An arginine projects from a helix of the target, an anti-sigma factor antagonist from Actinomycetota, about one turn from a glutamate and a leucine. The binder is an antibody Fv with a heavy chain (HC) and a light chain (LC), each numbered sequentially. Residues without a chain label belong to the target. Every structure and every effect on binding here is computed, not measured.

Target: MEGPQRRHGDSGDSVGELAEGRAAEIVIDTGIEPTGAPLITVSGELDSSNVASLEAAIASITAERPERLVFDLSGLRFMDSAGISALIGATGKVRDVRLREPSQAVRRVIELTGLTGVLPIGP

Starting design: VH: QVQLVQSGAEMKKPGSSVKVSCKASGGSFDIVVIDWVRQAPGQGLEWMGGINLIYGATKYAEKFQGRLTITADRATNTAYMELSSLRFEDTAIYYCARLDPDLRDLYEDEYWGQGTLVTVSS VL: DIVMTQSPLSLPVTPGEPASISCRSNQSFLDDDGDTYLNWYLQRPGQSPQVLIYFVSNRAPGVPDRFSGSGSGTDFTLKISRVEAEDVGVYYCMQRLNGPSTFGPGTKVDIK

The predicted pose of the binder on its target:
């Protein structure tokens, strides 16, 4: 995940790659939780425009075949179906996937769609 | 605008099966749950089961376990219910309902099909 | 399963006057954050049900502000501040989250 370089928009982009409107911001951090399991922290807004960053983090961690993977969603304000699909994809690679501290909106989607058995939410 | 169009009325004999379709048209298919609800003549609404279209997970009321199968075809945005071993008391209007949770504003959009009358008689 | 009851089961109304429908559950169905997955539906004669209120008190898009919901725990209320002729039909409460979803028995609202 690159730093905040997008805040320097006066740099004079001469390439035809103009950004359309406001893109969703996402910050992905990886680490180890106190129990020793891999931890992915997701902050901001997750949608199809930036979900590849999460998928890359998942792929990097799951290449080592961990028994458990934890997602800290406490900083995640929004997630669409692309984000949900990425989290489900992790369950195909790791037997014990946990979601920590999702927002009320994110939790409601997981509960209303019946995904709590696949994407358990817990402390 | 999302619309749900269900298959036409069915006349069935006891012991047979019925398969009802529910095709969604229009709108976004981001996060979608399809529920099935029936209403016997002169009676209230009874939830039967549902399916999410993202993962295909299903949930059934216990009374219908073993007789009800809910499936979906994401390519055609169509959900199906199949109710087997039909009895006279299964005569009802069968509705599908689509739930689209709104992650940003903590409200949900919900749409209902027109209903499918299934009559079970000898 | 959570059993939902409603009262009254039949409610004759006069246009322009308020109406109130009660819904009760046999047990609480709050989640950890205190959210209550309690919806209200209207089924007009010959029509499919339509959602009026979700999460106890939030009006669905396009629902007039004369409809309001309230309640907590096991007791919930739908109010119509000024009944109009198009409000006739059967009103159902429903819990969505705890186990299988369940509907109340319905309250038939008629103009007297």
């Amino acid at each position: 995940m690159e730093g905040p370089q997008r805040r320097h928009g006066d740099s004079g982009d001469s390439v035809g790659e103009l950004a359309e409107g406001r893109a969703a911001e996402i910050v992905i951090d990886t680490g180890i939780e106190p129990t020793g399991a891999p931890l992915i922290t997701v902050s901001g807004e997750l949608d199809s425009s930036n979900v590849a960053s999460l998928e890359a983090a998942i792929a990097s961690i799951t290449a080592e075949r961990p028994e458990r993977l934890v997602f800290d969603l406490s900083g995640l304000r929004f997630m669409d179906s692309a984000g949900i699909s990425a989290l489900i994809g992790a369950t195909g690679k790791v037997r014990d996937v946990r979601l920590r501290e999702p927002s009320q909106a994110v939790r409601r989607v997981i509960e209303l769609t019946g995904l709590t058995g696949v994407l358990p939410i817990g402390p | 605008q999302v619309q749900l169009v269900q298959s036409g009325a069915e006349m069935k004999k006891p012991g047979s099966s019925v398969k009802v379709s529910c095709k969604a048209s229009g709108g976004s298919f981001d996060i979608v749950v399809i529920d099935w609800v029936r209403q016997a003549p002169g009676q209230g609404l009874e939830w039967m089961g549902g399916i999410n279209l993202i993962y295909g997970a299903t949930k059934y009321a216990e009374k219908f376990q073993g007789r009800l199968t809910i499936t979906a075809d994401r390519a055609t945005n169509t959900a199906y219910m199949e109710l087997s071993s039909l009895r006279f008391e299964d005569t009802a209007i069968y509705y599908c309902a689509r739930l689209d949770p709104d992650l940003r504003d903590l409200y949900e959009d919900e749409y209902w099909g027109q209903g499918t009358l299934v009559t079970v008689s000898s | 399963d959570i059993v939902m009851t409603q009262s009254p089961l039949s409610l004759p109304v006069t246009p322009g006057e308020p109406a109130s429908i009660s819904c009760r559950s046999n047990q609480s169905f709050l989640d950890d954050d205190g959210d209550t997955y309690l919806n209200w539906y209207l089924q007009r004669p010959g029509q499919s049900p339509q959602v009026l209120i979700y999460f106890v008190s939030n009006r669905a898009p396009g629902v007039p502000d004369r409809f309001s919901g309230s309640g907590s725990g096991t007791d919930f209320t739908l109010k119509i501040s000024r009944v109009e002729a198009e409000d006739v039909g059967v009103y159902y409460c429903m819990q969505r989250l705890n186990g299988p979803s369940t509907f109340g028995p319905g309250t038939k609202v008629d103009i007297k």

Trial 1 mutates HC asparagine 52 to histidine in CDR-H2. The starting design cannot be placed reliably on the target, so its contacts are unknown. Predicted affinity falls. The variant's placement is also uncertain, leaving no structural explanation.

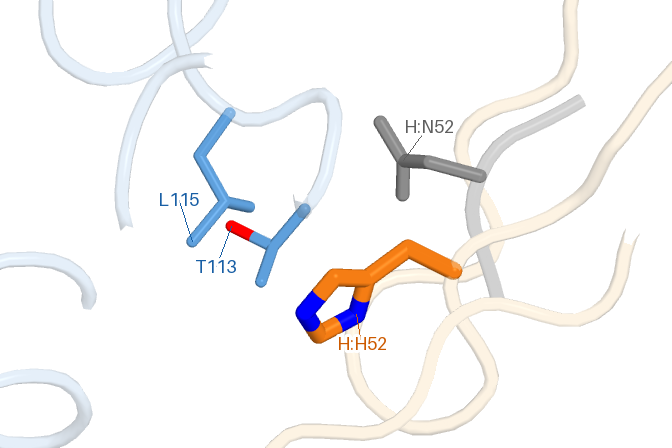
HC asparagine 52 (gray) to histidine (orange), with the target's Thr113 and Leu115 in blue. Only one of the repeated predictions is pictured each time, with dashes for its possible hydrogen bonds; some don't hold up in repeat predictions, and the text doesn't count them.

Trial 2 changes HC tyrosine 55 to arginine and HC arginine 104 to tyrosine, again with no known contacts. The pair is expected to reduce affinity. No clear binding mode emerges, and the starting design remains the current lead.

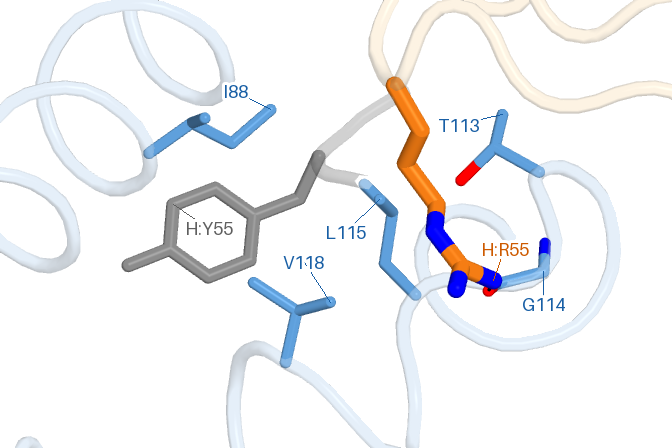
HC tyrosine 55 to arginine, with Ile88, Leu115 and Val118.

Trial 3 mutates HC alanine 57 to leucine, another CDR-H2 position with undefined contacts. Predicted affinity rises, and the mutation is carried forward. The complex now has a credible arrangement, with the leucine grazing Gly114 and Leu115. Extra nonpolar surface may help seat the loop, although the contact is light.

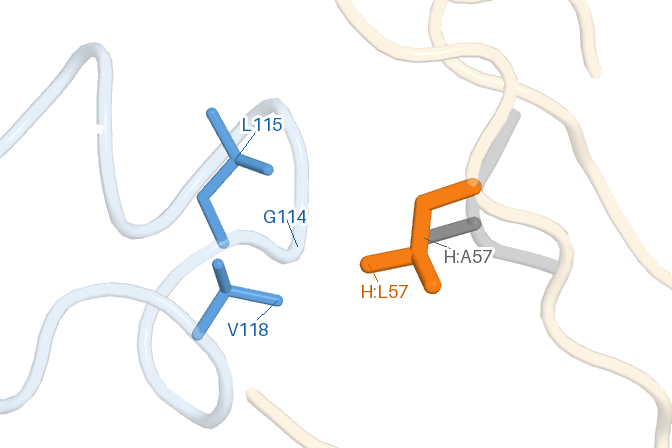
HC alanine 57 to leucine, with Gly114, Leu115 and Val118.

Trial 4 changes HC proline 101 to aspartate and HC aspartate 105 to asparagine in CDR-H3. The proline rests against Leu112, while the original aspartate brushes Pro4. Together they lower predicted affinity, and the placement becomes uncertain. A charge beside nonpolar Leu112 could be costly, but neither mutation is tested alone.

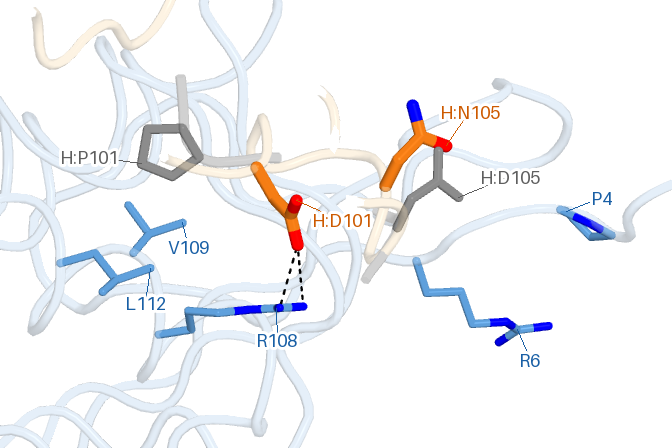
HC proline 101 to aspartate and HC aspartate 105 to asparagine, with Pro4, Val109 and Leu112.

Trial 5 combines HC aspartate 102 to alanine with LC aspartate 35 to asparagine. HC Asp102 has no consistent target partner, whereas LC Asp35 hydrogen-bonds to Gln104 and forms a salt bridge with Arg108. Predicted affinity falls sharply. The variant has no dependable binding mode. Losing the charge that pairs with Arg108 is a plausible cause, though the HC mutation may contribute.

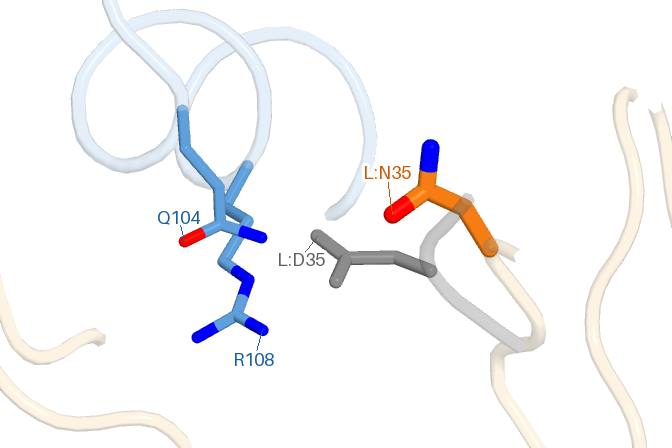
LC aspartate 35 to asparagine, overlaid on the earlier design's pose, with Gln104 and Arg108.

Trial 6 mutates LC tyrosine 37 to leucine in CDR-L1. The tyrosine lies against Arg108, Glu111 and Leu112 and hydrogen-bonds to Glu111. This mutation is expected to reduce affinity greatly, and the antibody's position becomes unclear. Leucine offers neither the hydroxyl nor the broad ring, so it probably cannot serve this mixed polar and nonpolar patch.

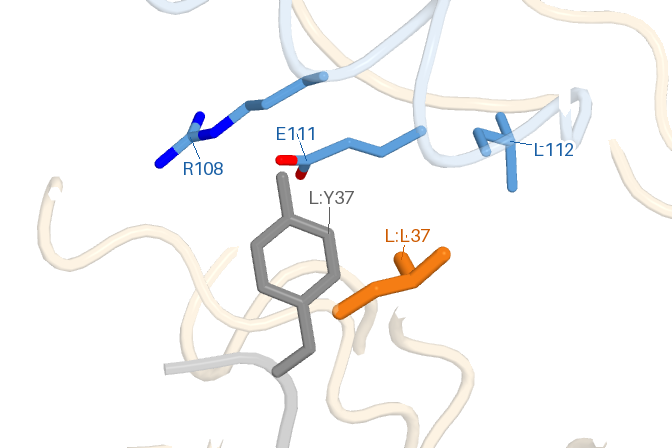
LC tyrosine 37 to leucine, with Arg108, Glu111 and Leu112.

Trial 7 changes HC proline 101 to lysine and HC arginine 104 to tyrosine. The proline contacts Leu112, and the arginine pairs with Glu45 while leaning on Phe78. Predicted affinity drops steeply, with no trustworthy placement. A charge near Leu112, the loss of the Glu45 salt bridge, or both could be responsible.

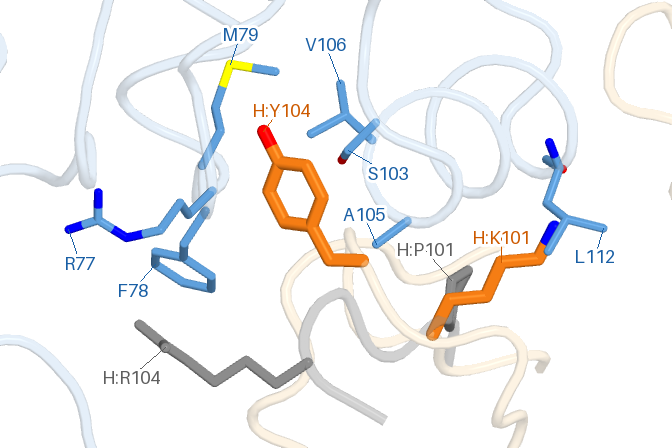
HC proline 101 to lysine and HC arginine 104 to tyrosine, overlaid on the earlier design's pose, with Phe78 and Leu112.

Trial 8 mutates LC aspartate 33 to leucine, replacing a side chain that sits against Arg107. Predicted affinity falls. The new contacts cannot be read with confidence, but an acid presumably suits the positive arginine better than a hydrocarbon does.

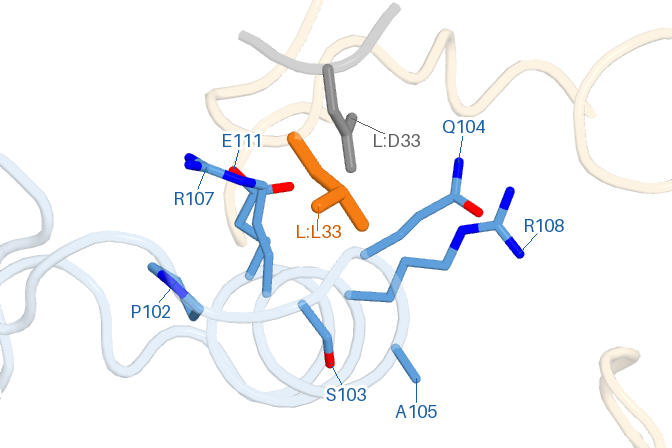
LC aspartate 33 to leucine, overlaid on the earlier design's pose, with Gln104, Arg107 and Arg108.

Trial 9 changes HC leucine 57 to serine, where the leucine skims Gly114 and Leu115. A large loss of affinity is predicted, and the binding mode is no longer well defined. Leucine outperforms both alanine and serine, suggesting that nonpolar bulk matters here, although such faint contacts do not explain the size of the effect.

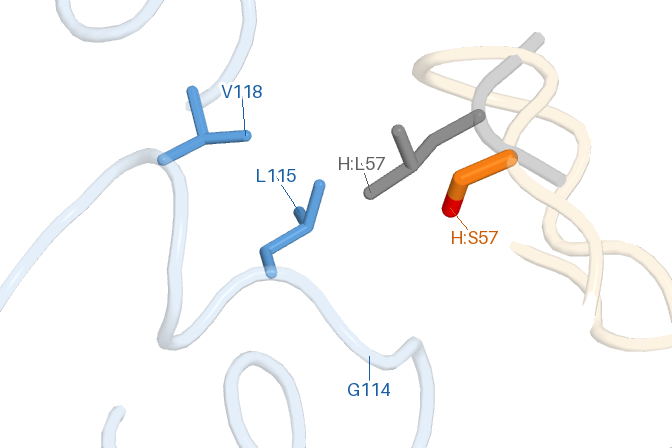
HC leucine 57 to serine, with Gly114, Leu115 and Val118.

Trial 10 mutates LC aspartate 31 to serine in the current lead, still the design from trial 3. The aspartate presses against Glu111, bringing two negative charges together. Predicted affinity rises, and the serine is kept. It makes only glancing contact with Glu111, while HC Pro101 gains contact with Val109 and HC Leu103 with Val106. Relief of charge repulsion probably lets the antibody settle closer.

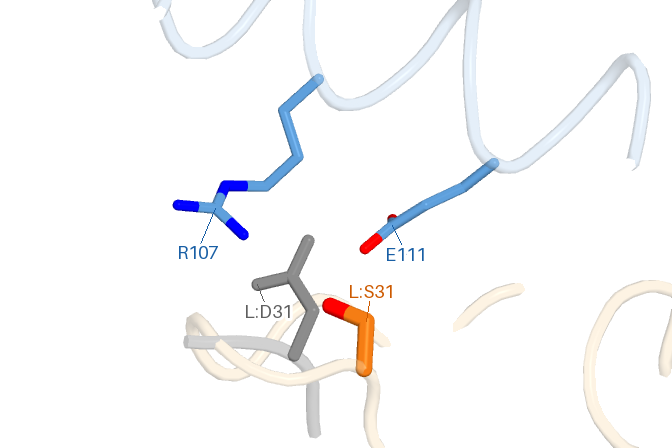
LC aspartate 31 to serine, with Arg107 and Glu111.

Trial 11 changes HC proline 101 to leucine and HC leucine 103 to isoleucine. The proline touches Val109 and Leu112, and the original leucine meets Phe78, Met79, Asp80, Val106 and Val109. The pair is expected to enhance affinity, and both join the current lead. HC Leu101 keeps the proline's partners, while HC Ile103 trades Asp80 for Ala105. Elsewhere, HC Ile31 picks up Asp80, HC Leu106 reaches Ala105, and LC Tyr37 settles against Arg108. A closer fit to the hydrophobic surface seems likely, though the credit cannot be divided.

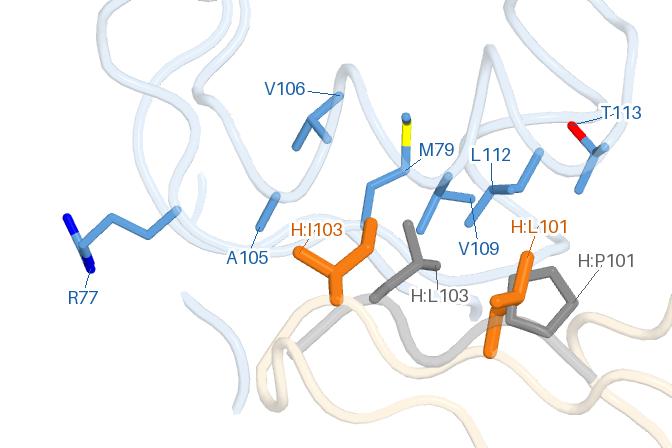
HC proline 101 to leucine and HC leucine 103 to isoleucine, with Met79, Ala105, Val109 and Leu112.

Trial 12 mutates HC isoleucine 54 to leucine, at a CDR-H2 position touching Ser81 and Ile84. Predicted affinity falls. Leucine retains both partners, but HC Ile31 loses Asp80, and HC Ile103 loses Phe78 and Val106. Moving the side chain's branch point may disturb the fit of other loops.

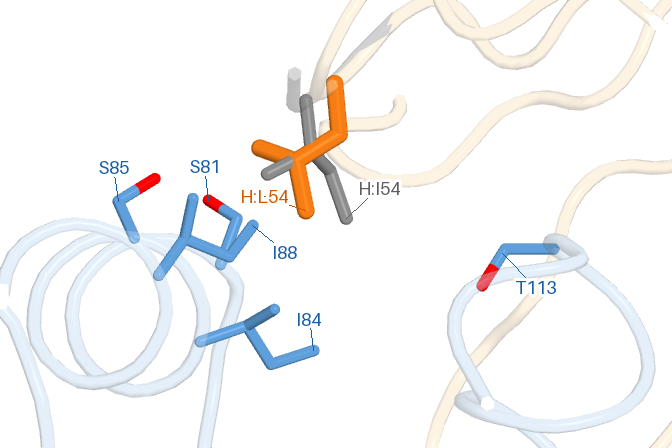
HC isoleucine 54 to leucine, with Ser81, Ile84 and Ile88.

Trial 13 changes HC leucine 106 to lysine, where the leucine lies against Ala105 and Arg108. Predicted affinity is essentially unchanged, so the current lead stands. The lysine only brushes Arg108, suggesting that the leucine's contacts contribute little.

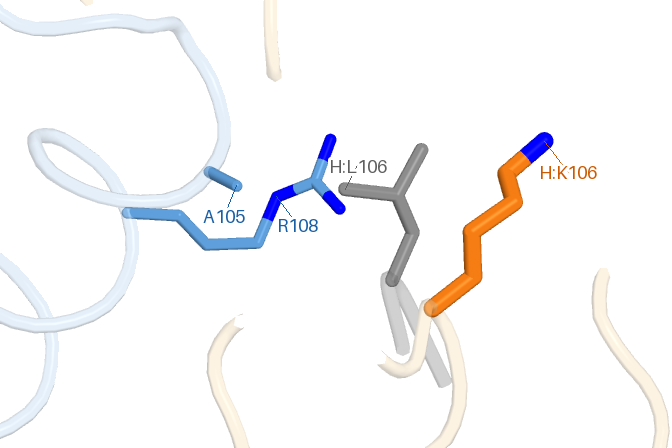
HC leucine 106 to lysine, with Ala105 and Arg108.

Trial 14 combines HC leucine 99 to methionine with LC asparagine 58 to glutamate. The leucine contacts Leu112, while the asparagine, in CDR-L2, has no lasting target contact. Predicted affinity rises, and both mutations are adopted. Methionine stays against Leu112, and the glutamate forms a salt bridge with Arg108. That new charge pair is an appealing explanation, but its effect is not separated from the methionine's.

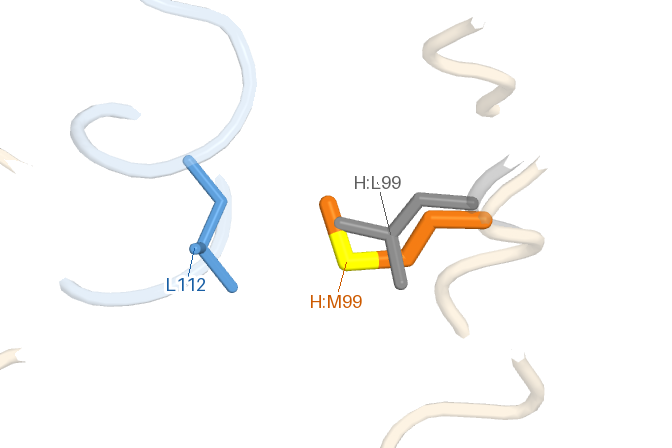
HC leucine 99 to methionine, with Leu112.

Trial 15 applies HC isoleucine 54 to leucine to the updated lead, where the isoleucine touches only Ile84. The mutation is expected to reduce affinity. Leucine adds Ser81 and HC Leu57 gains Gly114, but LC Asp35 no longer nestles against Arg108. As in trial 12, the cost may lie elsewhere in the interface.

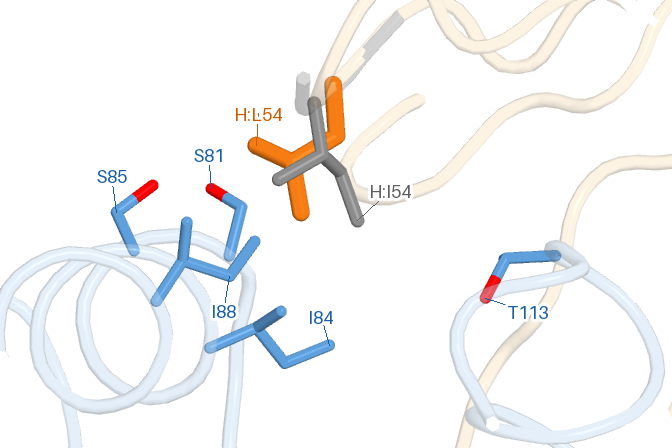
HC isoleucine 54 to leucine, with Ser81, Ile84 and Ser85.

Trial 16 pairs HC isoleucine 54 to leucine with LC leucine 97 to threonine in CDR-L3. The original residues contact Ile84 and Glu111, respectively. Predicted affinity falls, and neither mutation is kept. The antibody shifts: HC Leu54 touches Ile84 and Ile88, and HC Leu57 gains Gly114, but LC Thr97 has no stable partner. HC Ile31 also loses Asp80 and Ile84, and HC Ile103 loses Phe78. These losses probably outweigh the gains.

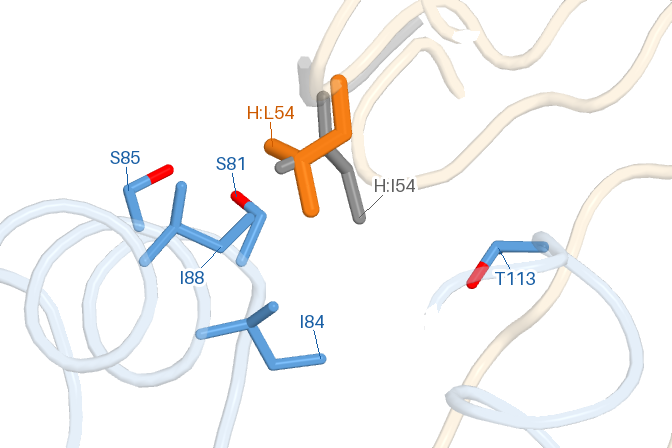
HC isoleucine 54 to leucine, with Ile84, Ile88 and Thr113.

The best design overall comes from trial 14, with a confidently modelled interface and predicted affinity far above that of the start. It carries HC Leu57, HC Met99, HC Leu101, HC Ile103, LC Ser31 and LC Glu58.

Final design: VH: QVQLVQSGAEMKKPGSSVKVSCKASGGSFDIVVIDWVRQAPGQGLEWMGGINLIYGLTKYAEKFQGRLTITADRATNTAYMELSSLRFEDTAIYYCARMDLDIRDLYEDEYWGQGTLVTVSS VL: DIVMTQSPLSLPVTPGEPASISCRSNQSFLSDDGDTYLNWYLQRPGQSPQVLIYFVSERAPGVPDRFSGSGSGTDFTLKISRVEAEDVGVYYCMQRLNGPSTFGPGTKVDIK

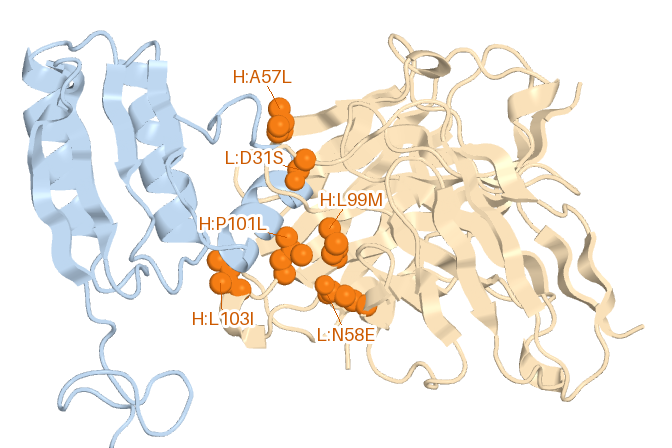
The final complex, with the target pale blue, the binder pale orange and the mutated side chains as orange spheres.

For this target, the predictions favor a nonpolar center bordered by matched charges. Hydrophobic side chains at HC 99, 101 and 103 cover Leu112, Val109 and the patch extending to Phe78 and Met79. HC Ile31 and HC Ile54 meet Ile84, and leucine is preferred at HC 57 despite its slight contact. At the border, acids at LC 35 and 58 pair with Arg108, LC Asp33 pairs with Arg107, and HC Arg104 pairs with Glu45. Glu111 is best served by a hydrogen-bonding tyrosine at LC 37 and a neutral serine at LC 31.

The predictions argue against placing an acid beside Glu111, replacing LC Asp33 or LC Tyr37 with leucine, shrinking HC 57, or using leucine at HC 54. A charge at HC 101 and the loss of charge at LC 35 or HC 104 also look unfavorable, although that evidence comes only from paired mutations.